# Designing an antibody Fv against a Bacillaceae DUF1798 family protein

Target, a DUF1798 family protein: MDSLILLEELTKQLLDYNKVFVQTFEQTREKNEDGDFYSEVKPFADKVKIINDQWKEAALKETVFLGRNGIASRQIELAHEHVEKLSIQAFFVKTSRYTFINSSRTVDYTLSSILEKIAGTGKVL

Starting Fv, with each chain numbered sequentially: VH: EVQLLESGGDLIQPGGSLRLSCAASGVTISDYFMSWVRQAPGKGLEWVSIIDDEGDIYYADSVKGRFTISRDNSKNTLYLQMHSLRAEDTAVYYCARSRIFKAMDVWGKGTTVTVSS VL: DIVMTQSPSFLSASVGDRVTITCRASQGVDFVLAWYQQKPGKAPKLLIQAASKLQSGVPSRFSGSGSGTEFTLTISSLQPEDFATYYCQQYLEAPLTFGQGTKVEIK

Folding the sequences together gives this model.
Amino acid sequence: MDSLILLEELTKQLLDYNKVFVQTFEQTREKNEDGDFYSEVKPFADKVKIINDQWKEAALKETVFLGRNGIASRQIELAHEHVEKLSIQAFFVKTSRYTFINSSRTVDYTLSSILEKIAGTGKVL
Amino acid sequence: EVQLLESGGDLIQPGGSLRLSCAASGVTISDYFMSWVRQAPGKGLEWVSIIDDEGDIYYADSVKGRFTISRDNSKNTLYLQMHSLRAEDTAVYYCARSRIFKAMDVWGKGTTVTVSS
Amino acid sequence: DIVMTQSPSFLSASVGDRVTITCRASQGVDFVLAWYQQKPGKAPKLLIQAASKLQSGVPSRFSGSGSGTEFTLTISSLQPEDFATYYCQQYLEAPLTFGQGTKVEIK
């Protein structure tokens, strides 16, 4: 199905963004200066939102496949919420390291689980 | 074997100050997240504070401004400095170890703080 | 702050019974939830983390499930040594928060 191929591609893109979230967070802490809203935060968050919303839509269309493989729709909703918040929070010095890194780890777990289940079908791009 | 041992609990009057210690063995506490958790008599567990492996510190709202968590890496010891103590601070105080994305897997025996006139 | 609410607060059961304790979070904590056992006069003991991951040395009659806002701890066949108070805890966000506890009494 073209929908599983799309889901796989979007999931890989979000995994790459999650690595960028952590890198951005560490850079913000190192320079001890918030990101500029109009030149850094908004453009980045807007890019991520496009992919994140498409990913959520694709994942929710595959709830039978994902549910059969132990990935509930509520995990999809929570990962979507975390991605949205992380894409912004990474630019602020006040962002709690404890909460930020834990949220990023939950995103990584959910996205990696999806890729593992898709790989198990032999329908990899 | 990893062990945590709290000390410094005492009977103290309201408004007083007290410093709790948590001596660690079998572990280098600077590699971990270290928490203080308290339990009032007959009550449940209440998280008090955590210091992470990079030195970032977080407090419960009920103790913010009055308690200070710290550690001395050369002595492998965690501290809780308490000021302006109140009756509601009466509790057994535990130290506990965790890591990023992990629960508290090692606990001390606790030390008792009693705040009474 | 994420409020954790356990139910029931107290239960009484016989040896061999299946016991279920529930924990509800005021906002989603994904699977970043732990269960602790505490016996009178003792420090808490970690039973389960990541909602369902059983700690080494914990008997297999203990299991955990759930994600998001609703979680359960199950003891499949209650033993006399399971008399204790059980706490859930979210550790996704600081401040970390515990449920109010569930005291399990053996009939």

All structures and binding outcomes here were predicted, and none was measured.

## Round 1: VH I100F and VL D30S

This pair was expected to enhance affinity and was carried forward. In CDR-H3, VH I100 had rested against the target's I101 alone, whereas phenylalanine also reached R97 and Y98, plausibly because a broad ring covers more nonpolar surface. In CDR-L1, serine only grazed the target's L78 and T106, where aspartate had packed. Neither substitution was tested alone.

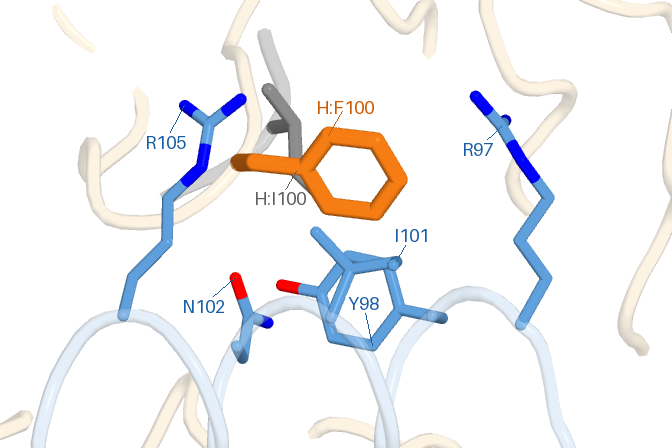
VH I100F near the target's R97, Y98 and I101, with the old side chain gray, the new one orange and target residues blue. Here and below, any dashes link polar atoms that lie close in one sampled model; a bond that most other predictions lack is treated as absent in the text.

## Round 2: VH F101G and VL Y91E, L92I, E93N

Expected affinity fell sharply, and the variant was dropped. It had no reliable pose. Previously, VH F101 in CDR-H3 had lain across the target's R105, T106 and Y109, while CDR-L3 had hydrogen-bonded to Y98 and N102 through its backbone and touched T99. Removing two aromatic rings may have undermined both loops.

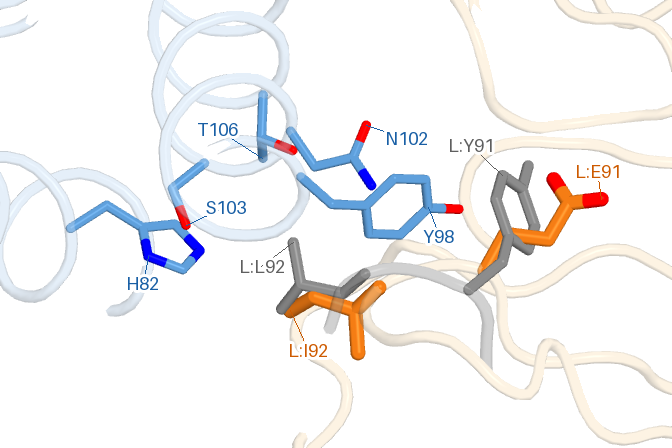
VL L92I and Y91E beside the target's H82, Y98 and N102.

## Round 3: VH F33I and Y58D

These substitutions were expected to enhance affinity, giving a new best design so far. Isoleucine in CDR-H1 kept the old phenylalanine's contact with the target's Y98. In CDR-H2, aspartate traded tyrosine's packing and backbone hydrogen bonds around R97 and Y98 for a hydrogen bond to S96. Some packing disappeared elsewhere, so the contacts did not readily explain the gain.

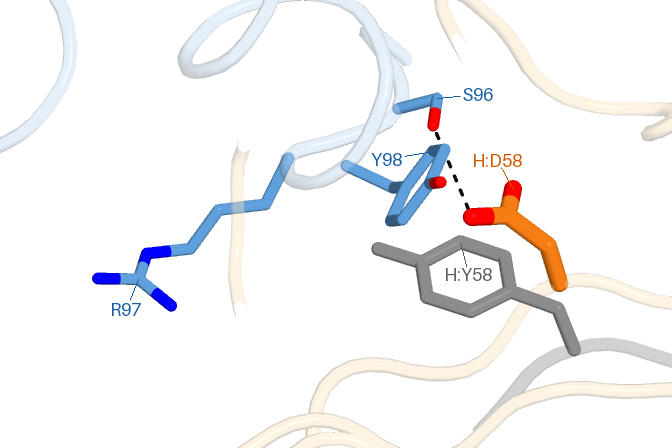
VH Y58D beside the target's S96, R97 and Y98.

## Round 4: VH F101H and VL V29I, F31M, L96Y

A large reduction in affinity was expected, so the Round 3 design stayed. No dependable pose emerged. Polar histidine may have covered the target's R105 and T106 less well than phenylalanine. However, CDR-L1 also lost the ring that met Y109, and CDR-L3 gained bulk where it faced Y98. VL V29 had made no steady contact.

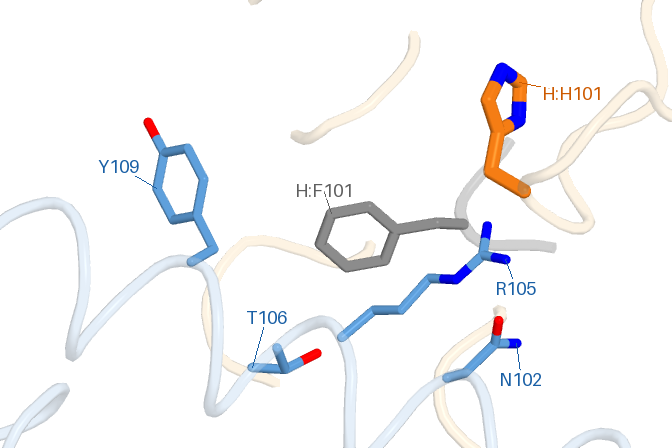
VH F101H, laid onto the earlier design's pose, with the target's N102, R105, T106 and Y109.

## Round 5: VL V32A and K53E

The pair was expected to reduce affinity and was set aside. Alanine in CDR-L1 lost valine's faint contact with the target's T106, and VH F101 stopped packing there too, so valine may have helped seat that ring. Neither lysine nor glutamate at VL 53, in CDR-L2, steadily touched the target.

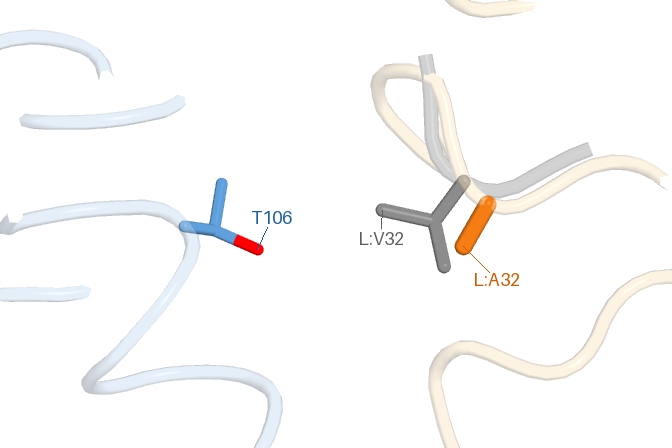
VL V32A next to the target's T106.

## Round 6: VH I50W and VL L96F

Affinity was expected to drop steeply, and neither substitution was kept. Both positions, in CDR-H2 and CDR-L3, still packed against the target's Y98, but the hydrogen bonds from VH D58 to S96 and from VL A94 to T99 vanished. Two larger rings probably crowded a space that suited aliphatic side chains.

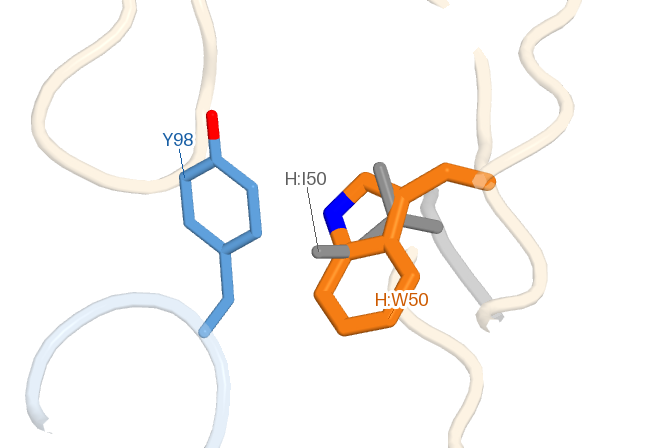
VH I50W against the target's Y98.

## Round 7: VH I57T and D58Y

Expected affinity was essentially unchanged, and the Round 3 design remained the best so far. The restored tyrosine in CDR-H2 again packed against the target's S96 and Y98 and bonded to the backbone of R97 and Y98, while VH 57 stayed out of steady contact. This hinted that Round 3 owed more to VH F33I than to the aspartate.

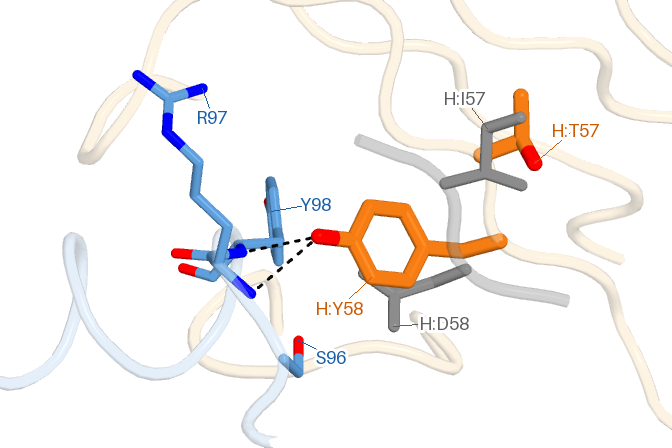
VH D58Y and I57T near the target's S96, R97 and Y98.

## Round 8: VH D58E and VL F31Y, L92V, A94M

These four were expected to leave affinity about the same and were not adopted. Glutamate preserved the hydrogen bond to the target's S96, and tyrosine preserved an aromatic contact with Y109. In CDR-L3, valine lost leucine's packing and backbone bond at N102, while methionine added packing on Y98. Those effects may have cancelled.

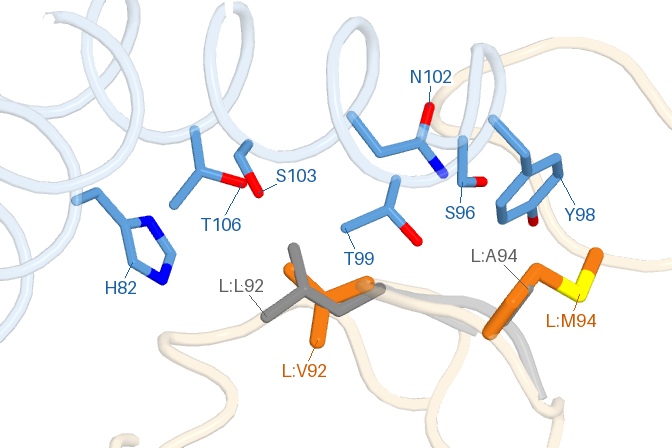
VL L92V and A94M with the target's Y98, T99 and N102.

## Round 9: VH D56W, F100L and VL Y91A, L92S

This set was expected to reduce affinity greatly and was discarded. Its pose was uncertain. Tryptophan in CDR-H2 could not replace aspartate's salt bridge to the target's R29, and leucine removed the ring spanning R97, Y98 and I101. Smaller CDR-L3 side chains may also have loosened the backbone that bonded to N102.

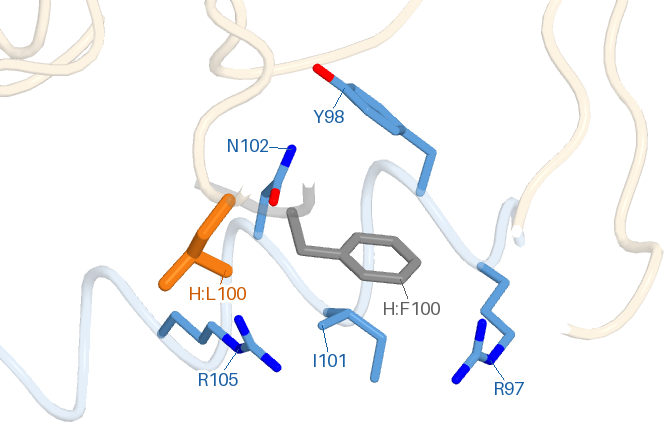
VH F100L, laid onto the earlier design's pose, with the target's R97, Y98 and I101.

## Round 10: VH D58Y, A103P and VL V32A, K53E

Together, these were expected to enhance affinity, and the variant became the best design so far. VH Y58 exchanged aspartate's bond to the target's S96 for packing on Y98 and hydrogen bonds to the backbone of R97 and Y98. VL E53 now packed against and hydrogen-bonded to Y109, while VL A32 brushed T106 as valine had.

VH P103 made no steady contact, yet nearby VH F100 gained packing and a backbone hydrogen bond at R105, and VH F101 regained Y109. Proline restricts backbone motion and may have steadied CDR-H3. It was the only substitution not tried before, but it was never isolated. The same VL pair had been unfavorable in Round 5, so context evidently mattered.

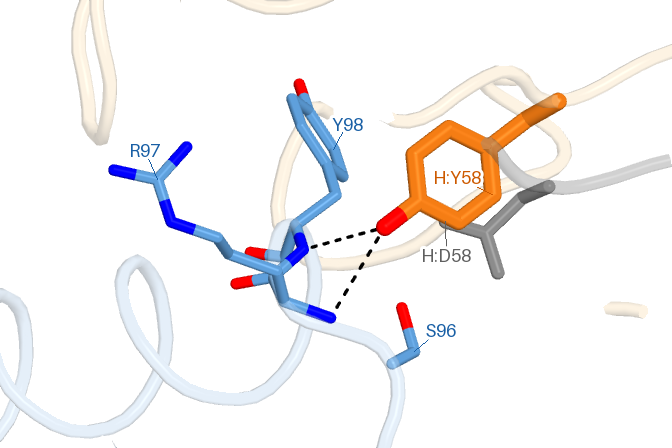
VH D58Y alongside the target's S96, R97 and Y98.

## Round 11: VH D53M and VL F31L, L92R, E93I

A major loss of affinity was expected, leaving the Round 10 design in place. The variant could not be confidently positioned. Methionine removed a CDR-H2 charge that had paired with the target's R97, and leucine replaced the ring against Q75 and Y109. CDR-L3 also changed at its contacts with N102 and T99, becoming more positive, which may suit this arginine-rich site poorly.

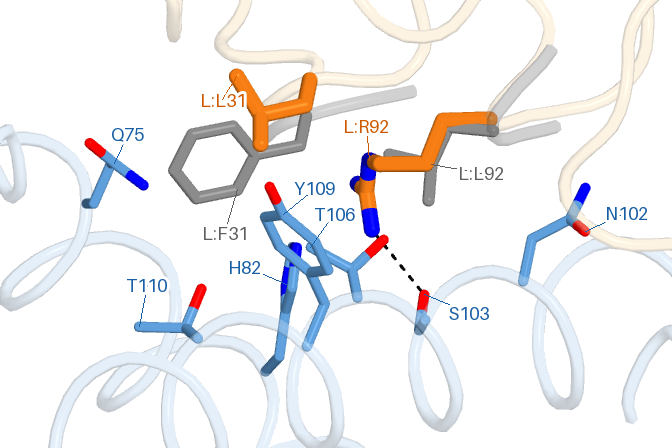
VL L92R and F31L near the target's Q75, N102 and Y109.

## Round 12: VH D52T, F101D and VL A50L, L92F

The combination was expected to reduce affinity severely and was rejected. The binder shifted on the target. VH T52 touched Y98 instead of forming a salt bridge with R97, and VH D101 kept only T106 of phenylalanine's partners. In CDR-L2, VL 50 moved from Y109 to R74 and Q75, while VL 92 left N102 for L78, H82 and K85. New salt bridges from VH D53 and E54 to R105 apparently failed to compensate.

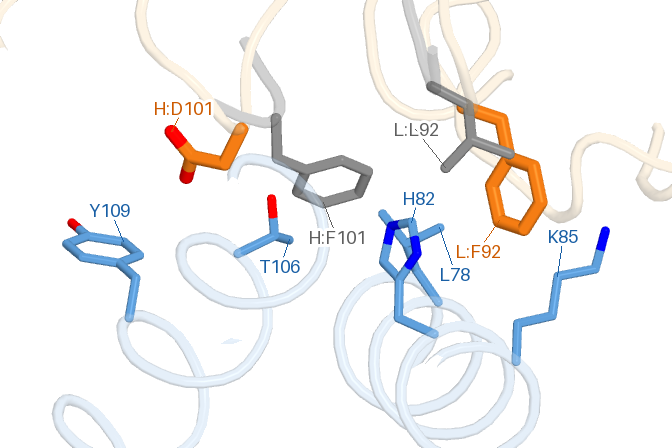
VL L92F and VH F101D, with the old binder laid onto the new pose, near the target's L78, H82, K85, T106 and Y109.

## Round 13: VH F100W and VL S30I

Expected affinity declined heavily, so both were left behind. No trustworthy pose was found. VH F100 had fitted against the target's R97, Y98, I101 and R105, and VL S30 against T106. Either larger replacement may have been too bulky.

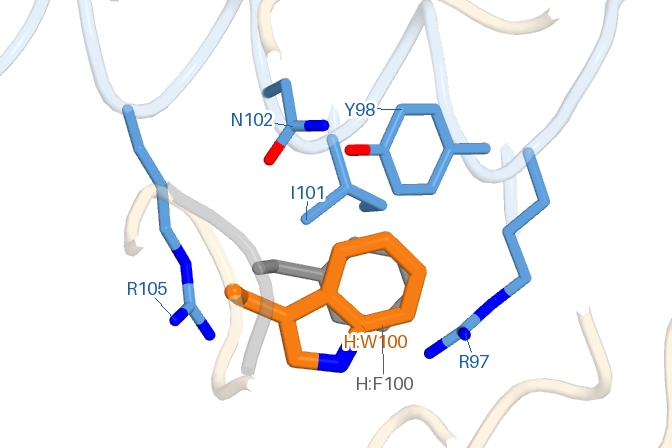
VH F100W among the target's R97, Y98, I101 and R105.

## Round 14: VL F31L and L92Y

These two were expected to reduce affinity substantially and were not retained. Leucine in CDR-L1 kept the target's Y109 but lost Q75. Tyrosine in CDR-L3 held the backbone bond to N102, but its side chain packed on H82, T99 and S103 instead, adding a hydrogen bond to S103. VH F100 lost its bond to R105, suggesting that the new contacts disturbed the wider fit.

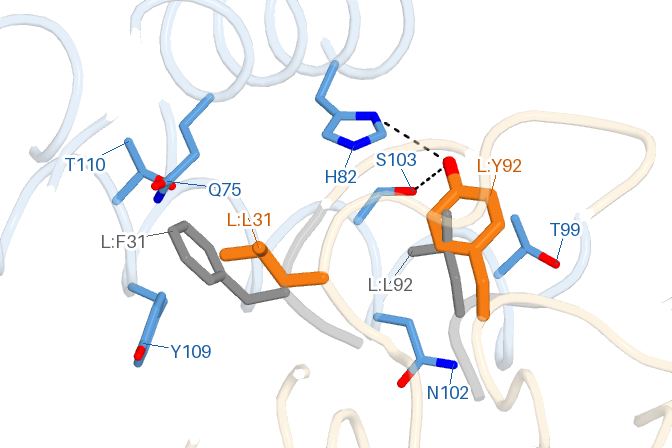
VL L92Y and F31L with the target's Q75, H82, N102, S103 and Y109.

## The final design

Round 10 gave the best design overall: VH: EVQLLESGGDLIQPGGSLRLSCAASGVTISDYIMSWVRQAPGKGLEWVSIIDDEGDIYYADSVKGRFTISRDNSKNTLYLQMHSLRAEDTAVYYCARSRFFKPMDVWGKGTTVTVSS VL: DIVMTQSPSFLSASVGDRVTITCRASQGVSFALAWYQQKPGKAPKLLIQAASELQSGVPSRFSGSGSGTEFTLTISSLQPEDFATYYCQQYLEAPLTFGQGTKVEIK

It carried VH F33I, I100F and A103P with VL D30S, V32A and K53E. Its interface was confidently modelled, and it was expected to bind far more strongly than the starting Fv.

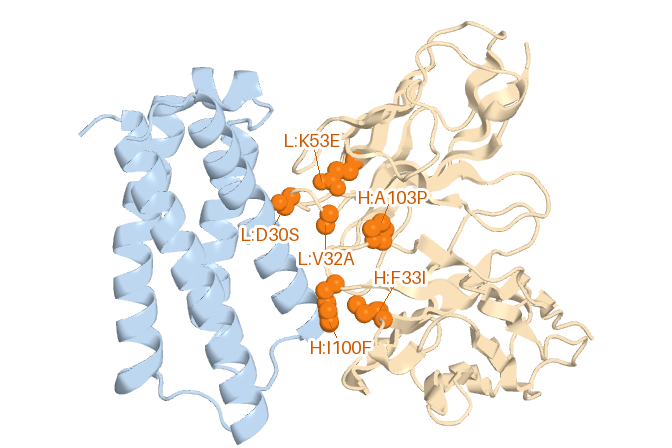
The final complex, with the target pale blue, the binder pale orange and side chains that differ from the start as orange spheres.

## What this target wants from a binder

The predictions favored acidic residues at VH 52, 53, 54 and 56, facing the target's R97 and R29. Around its Y98, they favored aliphatic side chains at VH 33, VH 50 and VL 96. VH 58 accepted tyrosine or an acid.

Phenylalanines at VH 100 and 101 covered the target's helix from R97 to Y109. VL 31 did best with an aromatic ring against Y109, joined by VL E53 in the design containing VH P103. VL Y91 and L92 supplied backbone hydrogen bonds to N102, and serine suited VL 30.

The predictions argued against removing the CDR-H2 acids, replacing either CDR-H3 phenylalanine, enlarging VH 50 and VL 96, or putting a ring or charge at VL 92. Because substitutions always came in groups, each of these preferences remains an inference.